The target is large ribosomal subunit protein uL5 from Drosophila melanogaster.

Target sequence: MAAVTKKIKRDPAKNPMRDLHIRKLCLNICVGESGDRLTRAAKVLEQLTGQQPVFSKARYTVRSFGIRRNEKIAVHCTVRGAKAEEILERGLKVREYELRRENFSSTGNFGFGIQEHIDLGIKYDPSIGIYGLDFYVVLGRPGYNVNHRKRKSGTVGFQHRLTKEDAMKWFQQKYDGIILNTKK

Starting nanobody (VHH), numbered sequentially along the chain: EVQLVESGGGLVQPGGSLTLSCAASGFTVSSFEMAWYRQAPGKKRELVAAIFPSGNTLYMDSVKGRFTISRDNAKNSVYLQMNSLRAEDTAVYYCARFNIDTDEYDSWGQGTLVTVSS

All structures and effects on binding are computed predictions, untested by experiment.

## Round 1: Y105F

The sequence containing Y105F is predicted to bind the target far more tightly than the starting design. In the binder's CDR3, Y105 has no stable partner, whereas F105 rests against target Y60. Binder E33 also gains a salt bridge with target R59.

The mutation removes only a hydroxyl group. Burying a hydroxyl without a hydrogen-bond partner is costly, so the plain ring may settle more easily against the target's tyrosine. Y105F is carried forward.

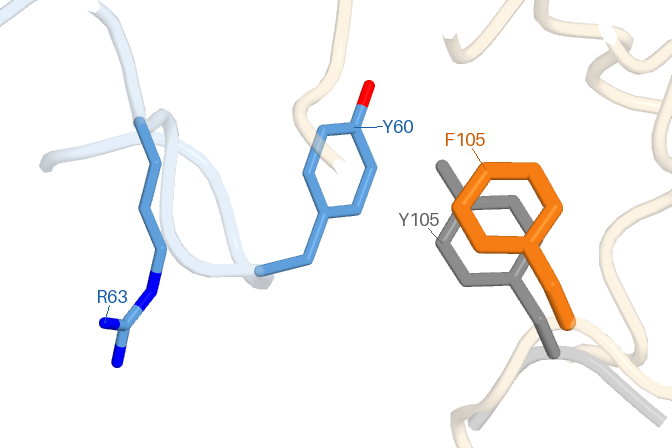
Y105F near target Y60 and R63, with the old side chain in gray, the new one in orange and target residues in blue. Each close-up shows one of several predicted models, with close polar atoms joined by dashes; the discussion ignores those that don't recur across predictions.

## Round 2: I100P

Against the target, the I100P variant is predicted to perform worse than the running best. I100, in CDR3, lies against target Y136, which the proline only grazes. Proline offers less reach, restricts the backbone and has no amide hydrogen to donate, and any of these could hurt the fit. New contacts elsewhere, including a hydrogen bond from binder Y37 to target S64, apparently do not compensate. The mutation is dropped.

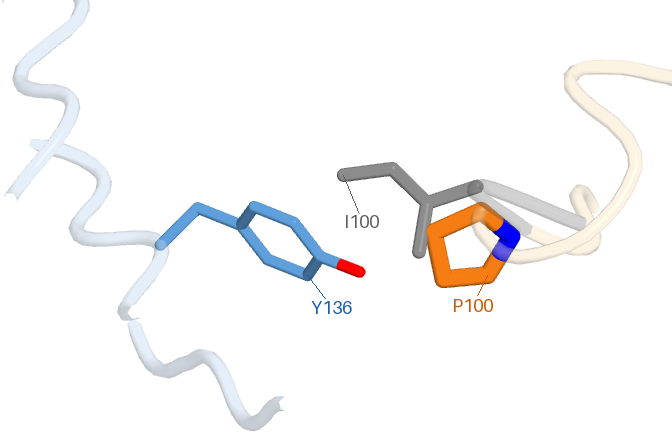
I100P beside target Y136.

## Round 3: F32R

Against the target, F32R makes for a better binder in the prediction. In CDR1, F32 leans on target E102, while R32 forms a hydrogen bond to that residue's backbone. A positively charged donor plausibly suits this acidic spot better than a nonpolar ring does.

The benefit may also be indirect, since binder F27, F52 and L58 pick up packing with target E102, D134 and I73, respectively. F32R joins Y105F in the running best.

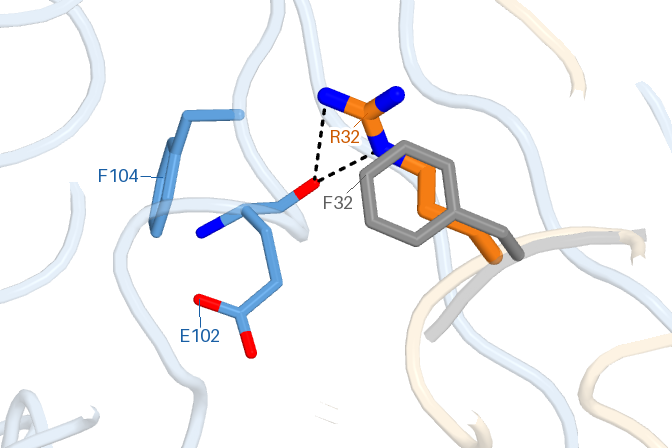
F32R with target E102 and F104.

## Round 4: R32Y and P53K

Carrying R32Y and P53K, the binder is impaired in predicted binding relative to the running best. Y32 trades the hydrogen bond to the backbone of target E102 for packing against that residue. In CDR2, P53 only brushes target F112, G113 and D134, whereas K53 presses against F112. Binder F27 and F52 lose the contacts gained in round 3.

Lysine brings a charge toward a hydrophobic ring and replaces a proline that may shape the loop, but the effects of the two mutations cannot be separated here. Neither is kept.

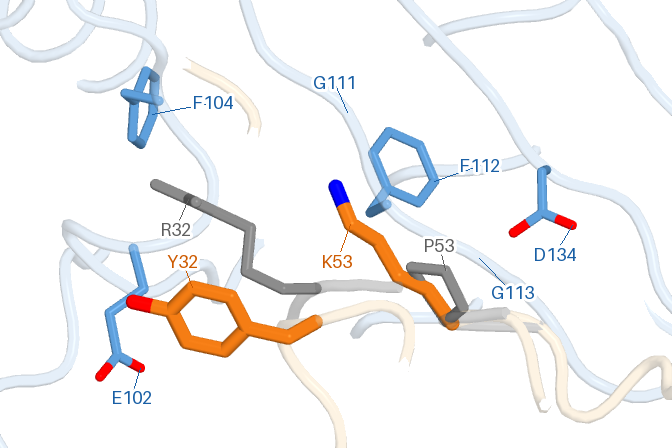
R32Y and P53K with target E102, F104, F112, G113 and D134.

## Round 5: S31T and R32Y

The sequence containing S31T and R32Y is expected to bind about as tightly as the running best. Y32 again replaces the backbone hydrogen bond with packing on target E102. Next to it in CDR1, S31 simply rests on E102, while T31 hydrogen-bonds to it and also reaches target R100.

The threonine may make up for a loss at position 32, or both mutations may be nearly neutral. In either case, tyrosine at 32 is tolerated in this setting. The running best keeps S31 and R32.

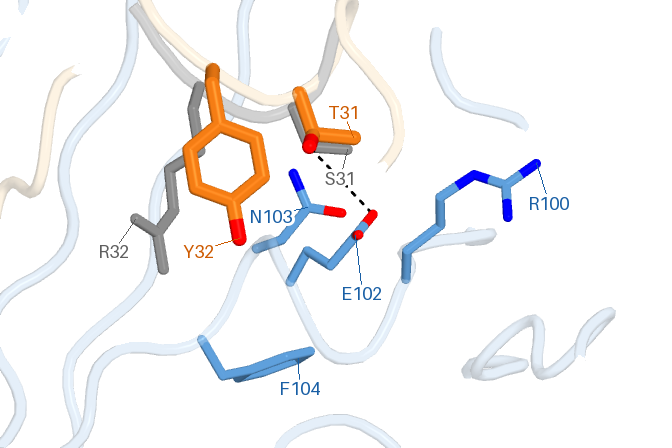
S31T and R32Y with target R100, E102, N103 and F104.

## Round 6: I100L and D103L

The variant with I100L and D103L is computed to perform slightly better against the target than the running best. Going into this round, binder I100 sits against target S105. L100 contacts both target S105 and Y136, and its backbone hydrogen-bonds to Y136. Farther along CDR3, D103 has no lasting contact, and L103 only skims Y136. Binder D101 gains a hydrogen bond to the backbone of target T107.

Leucine branches farther from the backbone than isoleucine, which may help seat the loop, although removing the charge at 103 could also contribute. Both mutations are carried forward.

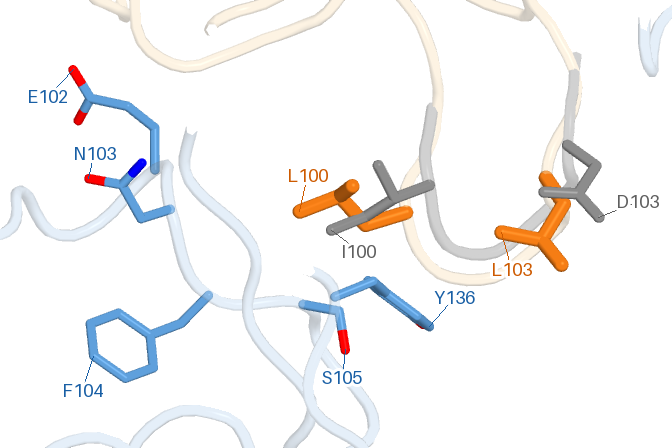
I100L and D103L near target E102 through S105 and Y136.

## Round 7: F98Y

F98Y makes for an essentially unchanged binder in the model. F98, in CDR3, packs against target R59 and Y60. Y98 instead hydrogen-bonds to the backbone of Y60 and lies against target T61, while binder E33 loses its hydrogen bond and packing with Y60.

This looks like an even exchange, and it illustrates why a new hydrogen bond must be weighed against what is displaced. F98 stays.

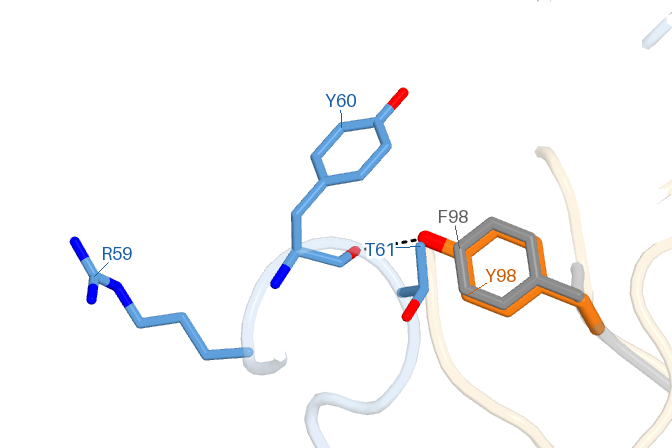
F98Y with target R59, Y60 and T61.

## Round 8: R32K and N56H

Carrying R32K and N56H, the binder is predicted to be severely impaired relative to the running best. Before the change, R32 hydrogen-bonds to the backbone of target E102, and N56, in CDR2, to the backbones of target C30 and G132. The variant cannot be placed reliably on the target, so there are no new contacts to explain the result.

Lysine keeps arginine's charge but not its hydrogen-bonding geometry, and histidine is bulkier than asparagine. Either mutation, or both, could be responsible, and neither is kept.

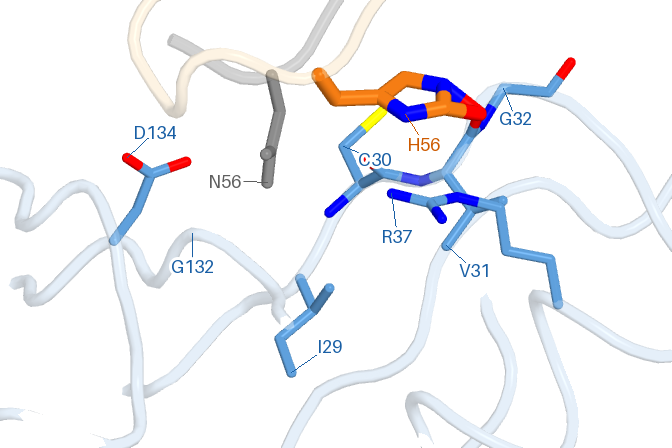
N56H near target I29 through G32, R37, G132 and D134.

## Round 9: D101L

The sequence containing D101L is predicted to bind far more loosely than the running best. D101, in CDR3, nestles against target S105, S106 and T107 in a hydrogen-bond network that includes the backbones of the latter two. L101 instead contacts target C26 and Y136. The whole binder shifts, and its R32 and E33 lose their hydrogen bonds to target E102 and Y60.

A carboxylate is well suited to accepting hydrogen bonds from hydroxyls and backbone amides. Leucine's side chain accepts none, so the mutation probably removes an anchor. D101 is retained.

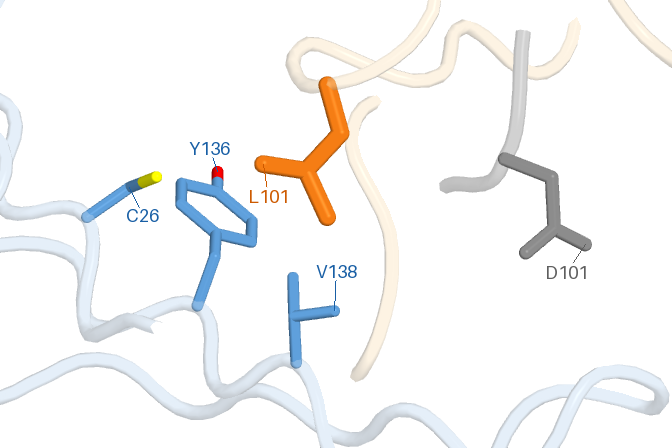
D101L with target C26, Y136 and V138, the old binder being laid onto the new pose.

## Round 10: D101S

Against the target, the D101S variant is modelled as performing worse than the running best. S101 still hydrogen-bonds to target S106, including its backbone, but lacks aspartate's links to target S105 and T107.

The penalty is smaller than with leucine, suggesting that a short polar side chain preserves part of the anchor, while the full network needs aspartate's reach or charge. D101 again stays.

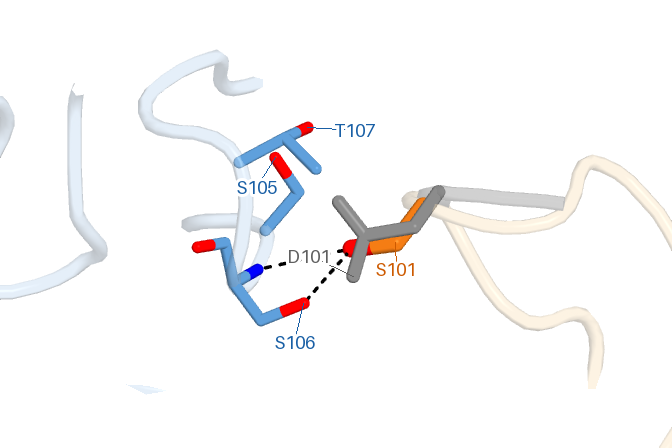
D101S beside target S105, S106 and T107.

## Round 11: L100Q

L100Q makes for a binder of about the same predicted strength as the running best. Q100 still lies against target Y136, but gives up leucine's backbone hydrogen bond to it and the contact with target S105. Elsewhere, binder T28 and N73 gain contacts with target K183, while binder E33 loses those with target Y60.

Glutamine's methylene groups may stand in for some of leucine's packing, so the position does not appear to demand a hydrophobic residue. L100 remains in the running best.

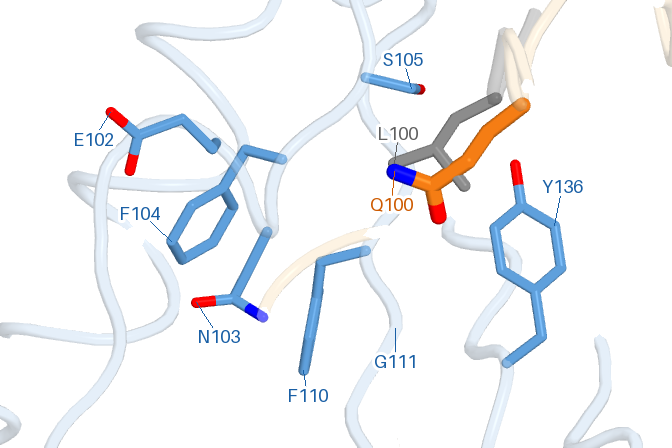
L100Q near target E102 through S105, F110, G111 and Y136.

## Round 12: T28Y and S31Y

Carrying T28Y and S31Y, the binder is expected to bind less well than the running best. In CDR1, Y28 keeps the contact with target R100 and the hydrogen bond from its own backbone to target E102, but threonine's side-chain hydrogen bond to E102 gives way to packing. Where S31 touches only E102, Y31 also hydrogen-bonds to R100 and lies against R100 and target N103.

Meanwhile, binder F27 loses contact with E102, and binder E33 with target Y60. The two large rings may gain local contact at the expense of the overall fit, though neither can be blamed individually. Both are dropped.

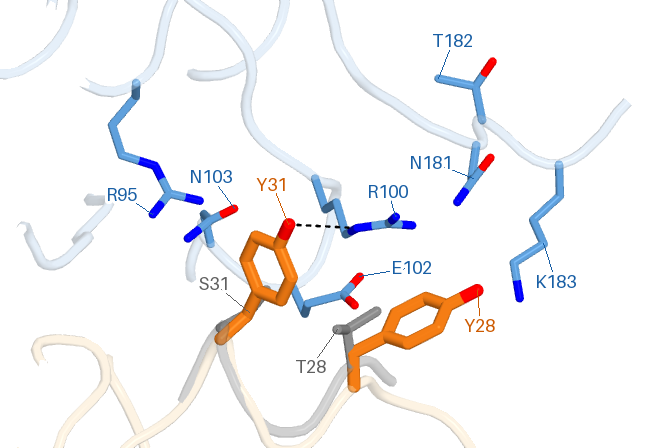
T28Y and S31Y among target residues including R100, E102, N103 and K183.

## Round 13: R32Y and L100T

The sequence containing R32Y and L100T is computed to bind far more loosely than the running best. Y32 once more packs against target E102 in place of hydrogen-bonding to its backbone. T100 loses leucine's contacts with target S105 and Y136 and finds no stable substitute.

Because R32Y is tolerated alongside S31T, suspicion falls on L100T, whose short side chain may not reach the target. However, L100T is not tested alone, and the loss could depend on the pairing. The running best stands.

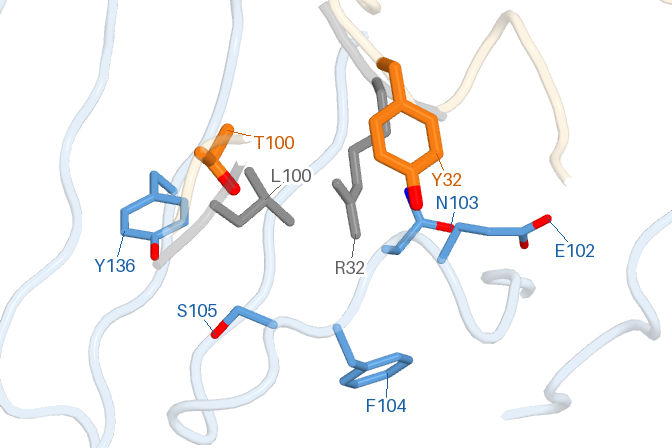
R32Y and L100T near target E102 through S105 and Y136.

## Round 14: L100R

Against the target, the L100R variant is predicted to perform on par with the running best. R100 leaves leucine's partners, target S105 and Y136, to hydrogen-bond with the backbone of target N103 and rest on target G111. Binder R32 switches from hydrogen bonding to packing with target E102, so that bond appears replaceable.

As with glutamine, a long, flexible side chain at 100 seems able to find enough contact to break even. L100R is not carried forward.

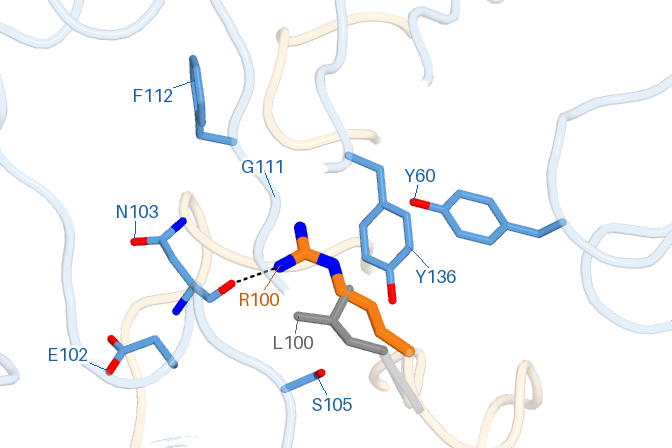
L100R among target residues including N103, S105, G111 and Y136.

## What the predictions favor

The best design overall comes from round 6 and carries F32R, I100L, D103L and Y105F. It is predicted to bind far better than the starting nanobody, with a confidently modelled interface.

Final sequence: EVQLVESGGGLVQPGGSLTLSCAASGFTVSSREMAWYRQAPGKKRELVAAIFPSGNTLYMDSVKGRFTISRDNAKNSVYLQMNSLRAEDTAVYYCARFNLDTLEFDSWGQGTLVTVSS

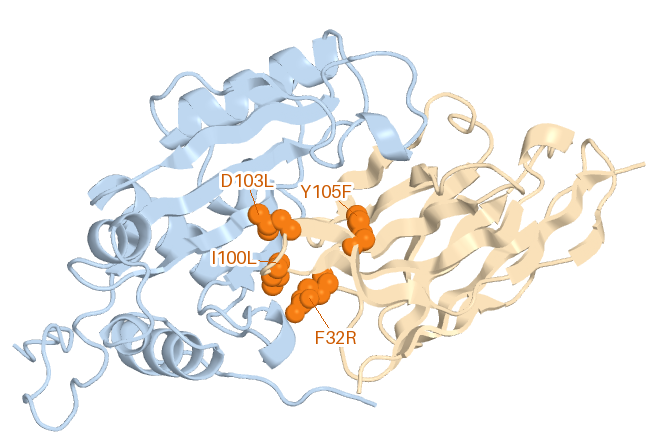
The final complex, with the target in pale blue, the binder in pale orange and the side chains that differ from the start as orange spheres.

In CDR3, the predictions most clearly favor aspartate at 101, to hydrogen-bond with target S105 through T107, and phenylalanine over tyrosine at 105, to pack against target Y60. Binder E33 and an aromatic residue at 98, either phenylalanine or tyrosine, engage the same patch around target R59 and Y60. Binder position 100 is more permissive, with leucine, glutamine and arginine faring alike.

In CDR1, the predictions favor small polar residues at 28 and 31 and arginine over phenylalanine at 32, all facing target E102. In CDR2, binder F52 packs against target C30 and D134, while the compact polar S54 and N56 supply hydrogen bonds, although no round isolates their contributions.

The predictions argue against replacing the carboxylate at binder 101, especially with a hydrophobic group, and against proline at 100. They also disfavor four pairs whose individual effects remain unresolved: T28Y with S31Y, R32Y with P53K, R32K with N56H, and R32Y with L100T.